Biochemist: The target is Cmr5, a CRISPR type III-B/RAMP module-associated protein from Candidatus Thorarchaeota, possibly a single domain: MTEESDRPRIIRAIKKCLFNADEFFEKAMDSLDEIGRSSVGTGITPLIGGYALPNAKTHYREAIIAIDSGEKALAPLVKRFRDGRVNVSHFKSDEAITVLEDLAGVDFNMLISNLLQNRGRESSWYRLKEVRGRISEALNLVAES

The starting design is a 63-residue minibinder: MTEEEKEALEDYEELFEELDERAEEIYEAYKKQNGDDNAEEAKELYEELKAANKEFFKNFKEL

Predicted starting complex, target first:
């Protein structure tokens, strides 16, 4: 009864969490891509022929911020799924349980820890791509109305 | 008030402390790795981490 009166609000909040998280993870992946471009093996490129790519440290910092923001955009959904306030009734099918469990199991602390040491660019990029795929699956499974 | 309300308040306080501590840990680790020449960048990082903490609580309350 009470859950049914809150249903449209909860469904909108689920979508908001998922959409915002995906946007931040996209930004993180873009920053990680920039690290690859800035590490073309020439520490002198900015001195020869004008401006080149920005400092890799800047891009690691941007990626850390974006991953942290994305995790915190996603975490309300994960916590409410764990406590049952978000449950299969908010989704089209019980396939959502597996998707939400996978999202809940992502170790964002490991990603951030590696990036803090200026490591893990490629592995973080692929992990975030997988996470975004799961977010897209979850968005497709959110109930209508 | 009720036991349920006390438990919810304690959970909220634990989350607040956890997120604050995490922001501090990342900030200190960043400073240690990147040295004094990046103080403004470290401060910007810290401010973004704290802003994300606030956004978490806004959305947590909506769910």
């Amino acid at each position: 009864m009470t859950e049914e009166s809150d249903r449209p609000r909860i469904i909108r909040a689920i979508k908001k969490c998922l959409f915002n998280a995906d946007e931040f993870f996209e930004k993180a992946m873009d920053s990680l891509d920039e690290i690859g471009r800035s590490s073309v093996g020439t520490g002198i490129t900015p001195l020869i022929g004008g401006y080149a790519l920005p400092n890799a440290k800047t891009h690691y910092r941007e990626a850390i911020i974006a991953i942290d923001s994305g995790e915190k955009a996603l975490a309300p959904l994960v916590k409410r799924f764990r406590d049952g306030r978000v449950n299969v009734s908010h989704f089209k099918s019980d396939e959502a349980i597996t998707v939400l469990e996978d999202l809940a199991g992502v170790d964002f602390n490991m990603l951030i820890s590696n990036l803090l040491q200026n490591r893990g660019r490629e592995s973080s990029w692929y992990r975030l791509k997988e996470v975004r795929g799961r977010i897209s699956e979850a968005l497709n499974l959110v109930a209508e109305s | 008030m009720t036991e349920e309300e006390k438990e919810a308040l304690e959970d909220y306080e634990e989350l607040f402390e956890e997120l604050d501590e995490r922001a501090e840990e990342i900030y200190e680790a960043y400073k240690k790795q990147n040295g004094d020449d990046n103080a403004e960048e470290a401060k910007e990082l810290y401010e973004e981490l704290k802003a994300a903490n606030k956004e978490f609580f806004k959305n947590f309350k909506e769910l």

How does it sit?

Structural biologist: Every structure and outcome here is computed, and none is measured. The binder lays two helices against a largely helical surface. Its first puts Arg22 by target Glu71 and Asn109, and Ile26 and Tyr30 against target Leu116. Its second runs past target Arg61, Ile65, Lys72 and Pro76, leading to the binder's terminal Leu63. Each round modifies the template, the best design so far.

Biochemist: Give me a call on p.Leu49Trp, p.Phe56Ile and p.Leu63Tyr: keep, cut, or indifferent?

Structural biologist: Cut; predicted binding worsens sharply. In the template, Leu49 rests against target Asp68, Phe56 spans target Lys72 to Lys79, and Leu63 nestles among target Ile10, Ala13, Pro76, Leu77 and Arg80. Larger rings may crowd the leucine sites, but the variant has no reliable pose to check.

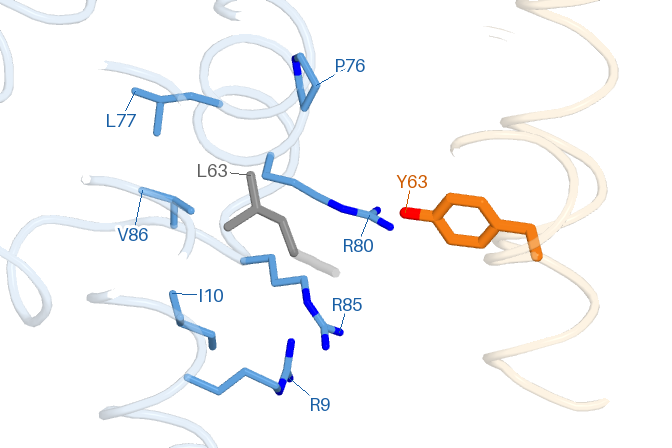
Binder p.Leu63Tyr on the template pose near target Ile10, Leu77 and Arg80, with the old side chain gray, the new orange and target residues blue. Only one of the repeated predictions is pictured each time, with dashes for its possible hydrogen bonds; only those that persist from model to model count as bonds in the text.

Biochemist: In the model, do p.Glu7Gln and p.Arg22Lys tighten or loosen the complex?

Structural biologist: They loosen the modelled complex greatly. Gln7 grazes target Arg85, while Lys22 retains arginine's salt bridge to target Glu71 and hydrogen bond to target Asn109. Some second-helix packing disappears, but the contacts don't explain so large a drop.

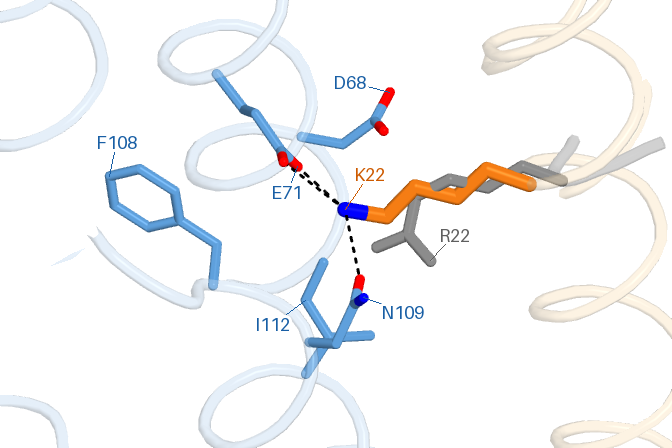
Binder p.Arg22Lys near target Glu71 and Asn109.

Biochemist: Do p.Ala52Pro, p.Asn59Val and p.Phe60Leu weaken or strengthen the grip?

Structural biologist: They weaken the predicted grip. Pro52 loses alanine's contact with target Lys72, and Val59 trades a hydrogen bond to target Lys16 for packing against target Pro76. Leu60 keeps phenylalanine's partners. Proline may distort the helix, since neighbouring Asn53 also loses its bond to target Lys72.

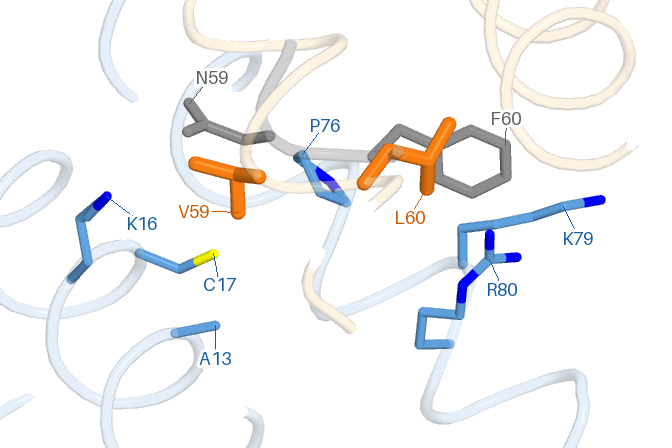
Binder p.Phe60Leu and p.Asn59Val near target Lys16, Pro76 and Arg80.

Biochemist: Gain, loss or no change from p.Phe56Ala and p.Asn59Val?

Structural biologist: A large predicted loss. Ala56 still meets target Lys72 and Pro76 but no longer reaches target Ala75 or Lys79. Valine touches target Lys16 without asparagine's hydrogen bond. Either substitution, or their combination, could be responsible.

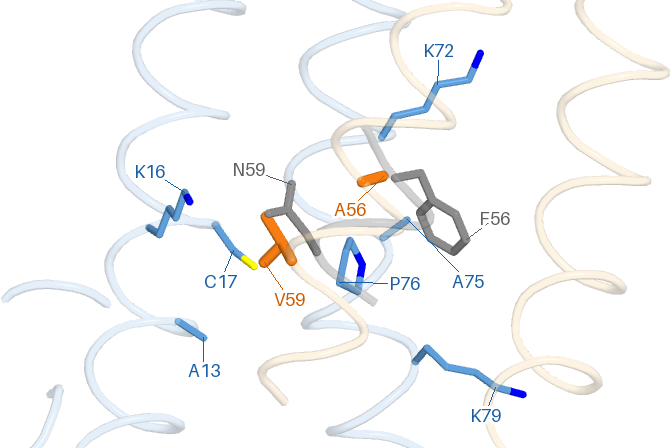
Binder p.Phe56Ala and p.Asn59Val near target Lys16, Lys72 and Pro76.

Biochemist: Do p.Glu48Leu, p.Ala52Asn and p.Phe56Met make this a weaker binder?

Structural biologist: Yes, much weaker in the prediction. The template's Glu48 leans on target Ile65, and its Ala52 and Phe56 flank target Lys72. The variant cannot be placed with confidence, so the cause stays open.

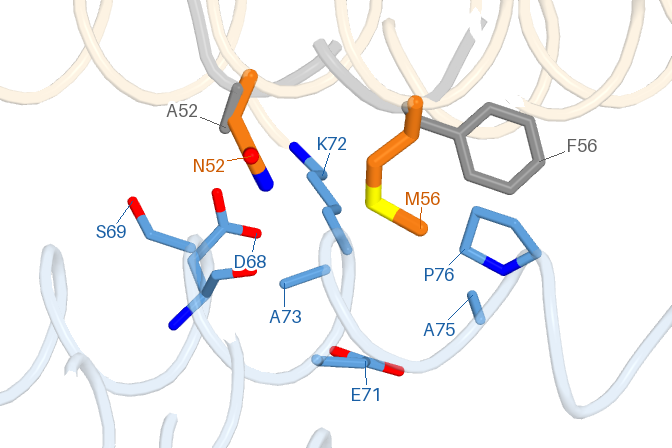
Binder p.Phe56Met and p.Ala52Asn on the template pose near target Ser69, Lys72 and Pro76.

Biochemist: Keep, cut, or indifferent on p.Glu44Asp, p.Asn59Val and p.Phe60Leu?

Structural biologist: Cut; computed binding worsens severely. Shorter aspartate might miss Glu44's salt bridge to target Arg61, and valine's side chain cannot replace Asn59's hydrogen bond to target Lys16. Without a dependable pose, that remains inference.

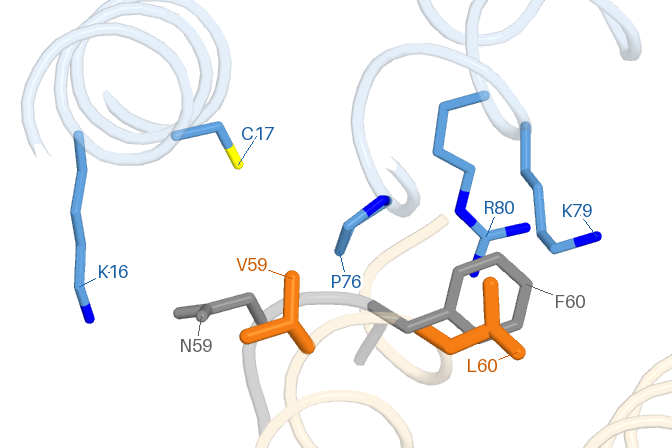
Binder p.Phe60Leu and p.Asn59Val on the template pose near target Lys16, Pro76 and Lys79.

Biochemist: Do p.Glu17Lys, p.Glu48Gln and p.Phe56Ala tighten or loosen the complex?

Structural biologist: They tighten the modelled complex, and all three enter the template. Binder position 17 has no stable target contact either way, and Gln48 stays against target Ile65. Ala56 retains only target Lys72, which binder Leu19 now also meets. The ring is evidently dispensable in this combination, though the contacts don't reveal which substitution helps.

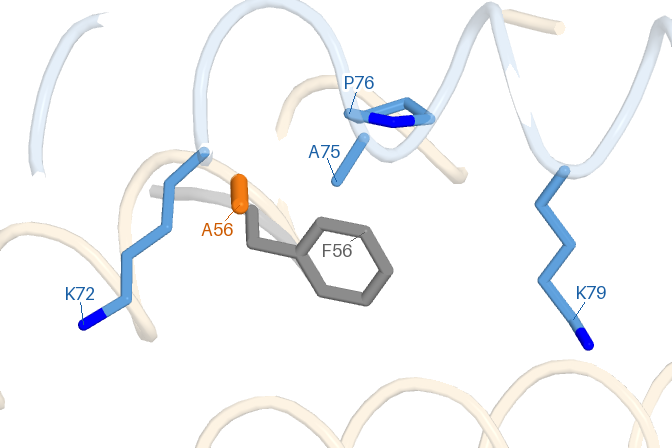
Binder p.Phe56Ala near target Lys72, Ala75, Pro76 and Lys79.

Biochemist: Is the grip weakened or strengthened by p.Arg22Lys and p.Ala52Pro?

Structural biologist: Weakened, the model predicts. Lys22 preserves both polar links but loses packing against target Asn109. Pro52 gives up alanine's contact with target Ser69, and binder Asn53 again loses its bond to target Lys72. Both substitutions have appeared in earlier setbacks, though neither alone.

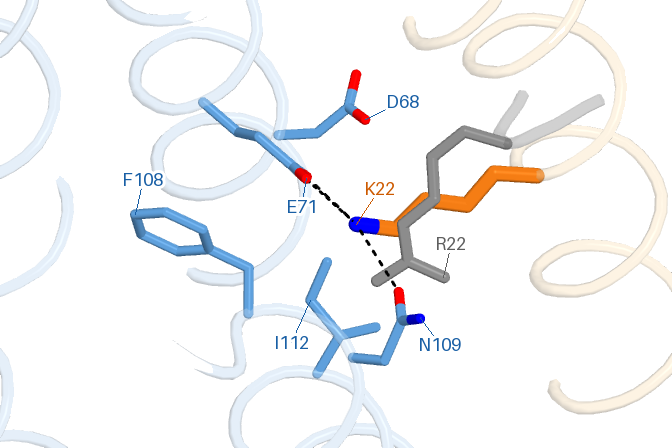
Binder p.Arg22Lys near target Glu71, Asn109 and Ile112.

Biochemist: Gain, loss or no change from p.Phe57Leu and p.Phe60Leu?

Structural biologist: A predicted gain, and both join the template. Neither side chain at binder position 57 steadily touches the target. Leu60 holds target Pro76 and Lys79 while releasing target Arg80. Leucine favors helices and may fit more easily, but no new contact explains the improvement.

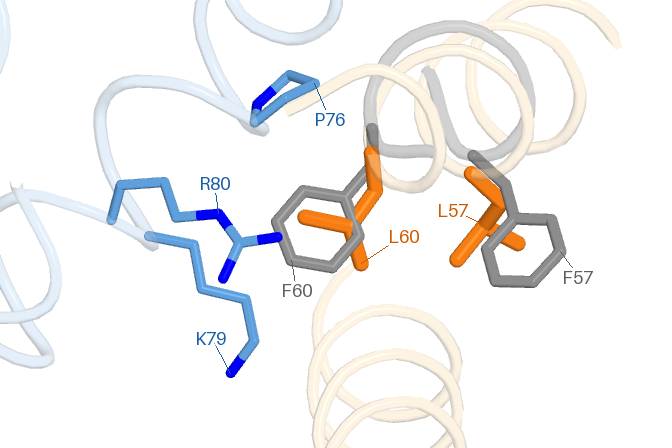
Binder p.Phe60Leu and p.Phe57Leu with target Pro76, Lys79 and Arg80.

Biochemist: Do p.Ala23Asp, p.Asn34Thr and p.Asn53Asp make it a weaker binder?

Structural biologist: No, predicted binding is about the same, and the template stands. Ala23 skims target Lys72 and Asn53 hydrogen-bonds to it; as aspartates, both form salt bridges with it. However, Asp23 also approaches target Asp68, whose repulsion may offset the benefit. Thr34 loses a faint contact with target Lys57.

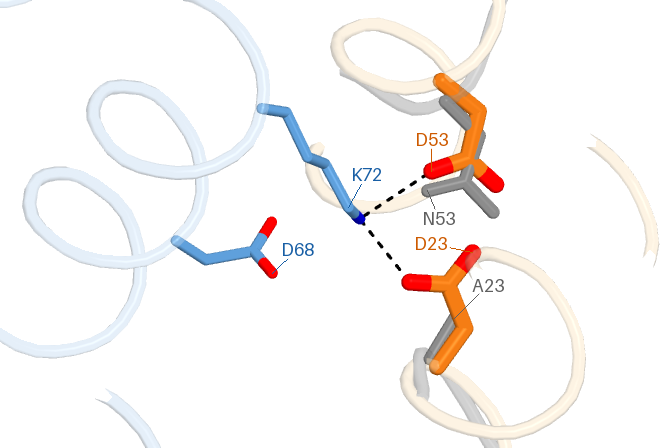
Binder p.Ala23Asp and p.Asn53Asp near target Asp68 and Lys72.

Biochemist: Your call on p.Asn34Gln and p.Leu63Tyr: keep, cut, or indifferent?

Structural biologist: Cut; expected binding falls steeply, and no trustworthy pose emerges. The template's Asn34 only brushes target Lys57, whereas its Leu63 sits among target Ala13, Pro76, Leu77 and Arg80. Tyrosine there accompanies a large loss again, suggesting it is too bulky or polar for that site.

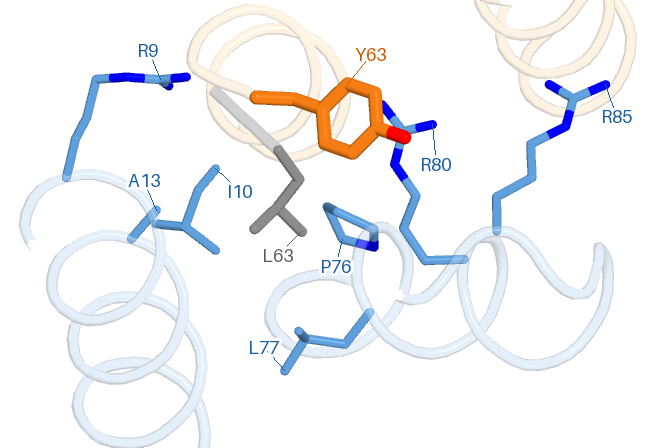
Binder p.Leu63Tyr on the template pose near target Ala13, Pro76 and Leu77.

Biochemist: Is the complex tighter or looser with p.Ala29Ile and p.Leu45Ile?

Structural biologist: Far looser, as modelled. Ile29 turns a glancing contact with target Leu116 into packing, and Ile45 keeps leucine's partners, target Arg61 and Ile65. Those contacts don't account for it. Beta-branched residues may strain the helices, and binder Glu14 does lose its salt bridge to target Lys79.

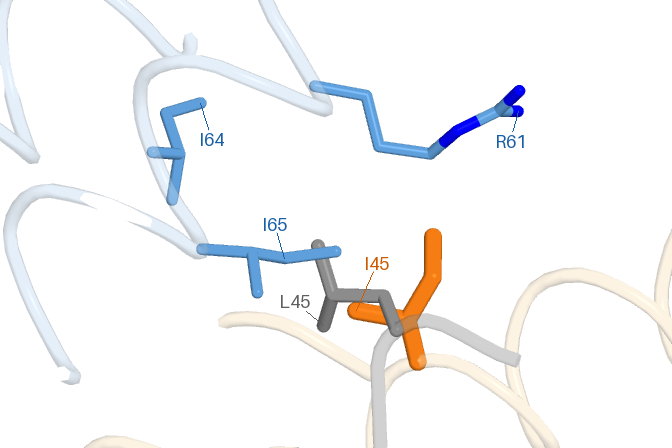
Binder p.Leu45Ile near target Arg61, Ile64 and Ile65.

Biochemist: Do p.Ile26Phe and p.Leu49Ile weaken or strengthen the grip?

Structural biologist: They greatly weaken the predicted grip. In the template, Ile26 meets target Ile112, while Leu49 lies against target Asp68 and makes a backbone hydrogen bond with target Lys72. Both replacements remain hydrophobic, so shape probably matters, although the variant's placement is uncertain.

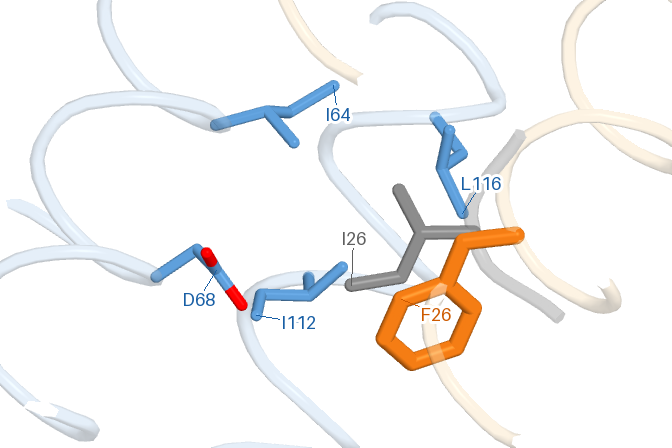
Binder p.Ile26Phe on the template pose near target Ile64, Ile112 and Leu116.

Biochemist: Gain, loss or no change from p.Arg22Asp and p.Leu45Asn?

Structural biologist: A heavy computed loss, with no convincing pose. Arg22 hydrogen-bonds to target Asn109, and aspartate would bring negative charge near target Asp68 and Glu71. Leu45 covers target Arg61 and Ile65, packing that a small polar asparagine probably cannot supply.

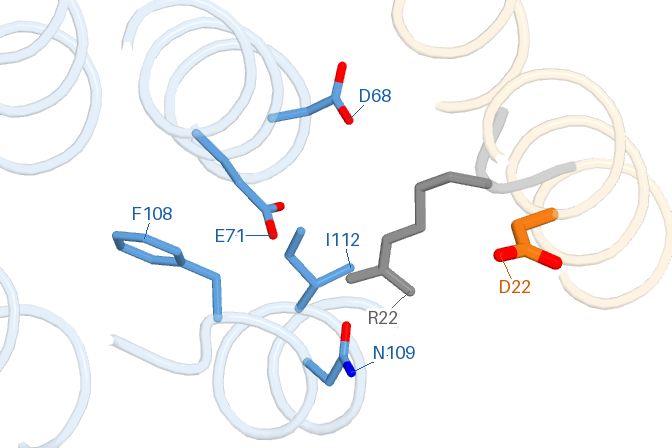
Binder p.Arg22Asp on the template pose near target Asp68, Glu71 and Asn109.

Biochemist: Is the binder weaker with p.Glu18Gln, p.Tyr30Glu and p.Leu60Ala?

Structural biologist: Yes, it is predicted to be far weaker. The template's Glu18 pairs with target Arg82, Tyr30 lies across target Arg61 and Leu116, and Leu60 covers target Pro76 and Lys79. Removing a charge and two sizeable packing surfaces could undermine all three sites, but no reliable pose confirms it.

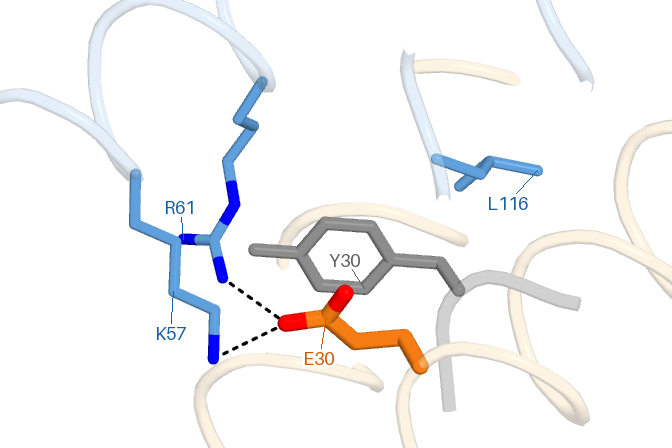
Binder p.Tyr30Glu with target Lys57, Arg61 and Leu116.

Biochemist: Keep, cut, or indifferent on p.Tyr30Glu, p.Gln33Asn and p.Ala56Asp?

Structural biologist: Cut; modelled binding worsens greatly, and the binder sits differently. Glu30 leaves target Arg61 and Leu116 for target Ser113, Gln117 and Arg119. Asn33 moves from around target Gln117 to target Met110, and Asp56 abandons target Lys72 to pair with target Arg61. The new polar links apparently cannot replace the original packing.

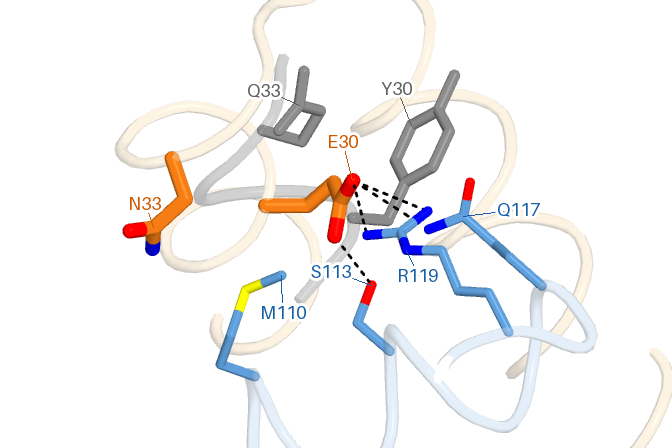
Binder p.Tyr30Glu and p.Gln33Asn near target Met110, Ser113, Gln117 and Arg119, with the template overlaid on the variant's pose.

Biochemist: Do p.Glu18Asp and p.Gln33Met tighten or loosen the complex?

Structural biologist: They loosen the computed complex a great deal. Asp18 loses glutamate's salt bridge to target Arg82, plausibly because it is one carbon shorter. Met33, like glutamine, only grazes target Leu116. Salt bridges appear elsewhere, including binder Asp11 with target Lys79, without rescuing the design.

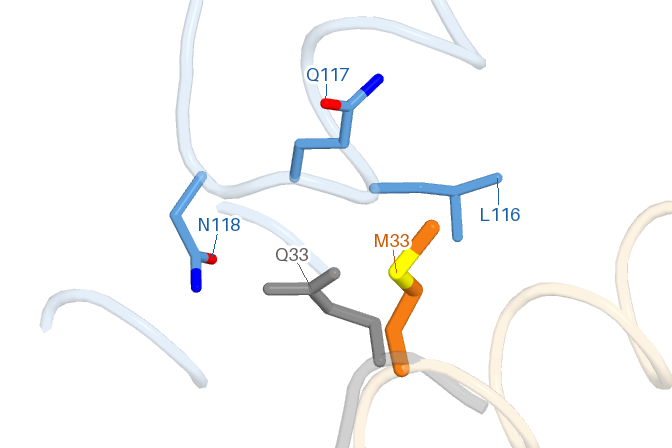
Binder p.Gln33Met near target Leu116, Gln117 and Asn118.

Biochemist: Do p.Ile26Gly and p.Asn53Glu weaken or strengthen the grip?

Structural biologist: They weaken the predicted grip drastically, leaving the pose unresolved. Glycine removes the side chain that meets target Ile112 and may destabilize the helix. Glutamate could attract target Lys72, but may be too long to reproduce Asn53's fit against it.

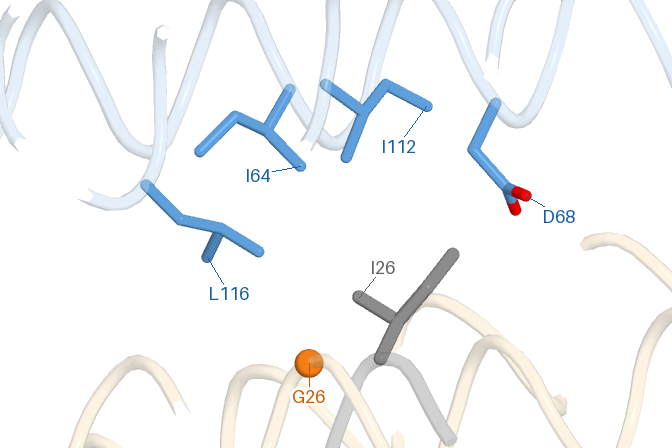
Binder p.Ile26Gly with target Ile64, Ile112 and Leu116.

Biochemist: Which design comes out best?

Structural biologist: The template carrying p.Glu17Lys, p.Glu48Gln, p.Phe56Ala, p.Phe57Leu and p.Phe60Leu: MTEEEKEALEDYEELFKELDERAEEIYEAYKKQNGDDNAEEAKELYEQLKAANKEALKNLKEL

Its predicted binding is far better than the starting design's, and its interface is modelled with confidence.

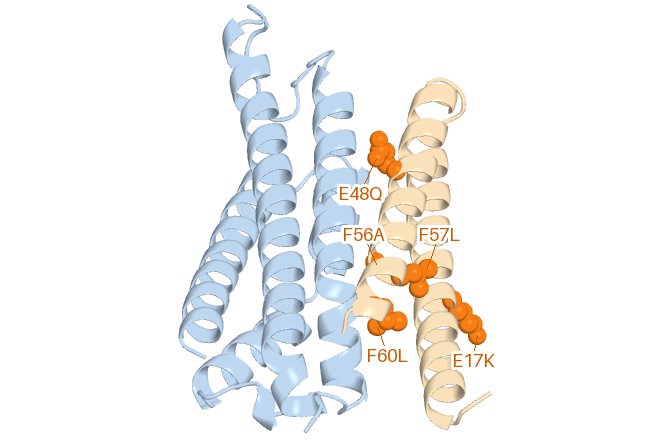
The whole final complex, with the target pale blue, the binder pale orange and side chains differing from the start as orange spheres.

Biochemist: So what does this target want from a binder?

Structural biologist: The predictions favor a closely fitted hydrophobic strip: Ile26 on target Ile112, Tyr30 on target Arg61 and Leu116, Leu45 on target Ile65, Leu49 beside target Asp68, and Leu60 and Leu63 around target Pro76. Target Lys72 is best served by the binder's Leu19, small Ala52 and Ala56, and hydrogen-bonding Asn53, where aspartate also seems tolerated.

They also favor acidic binder residues at 7, 11, 14 and 18 facing the target's basic Lys79, Arg80, Arg82 and Arg85, with glutamate's reach at 18, plus binder Arg22 toward target Asn109.

In the binder, they disfavor proline at 52, tyrosine at 63, glutamate at 30, lysine or aspartate at 22, valine at 59, and reshaping 26, 45 or 49. Every substitution comes with others, so these preferences are inferred from combinations. Across them, extra salt bridges do not reliably improve predicted binding, and the favored designs preserve the fit of the hydrophobic strip.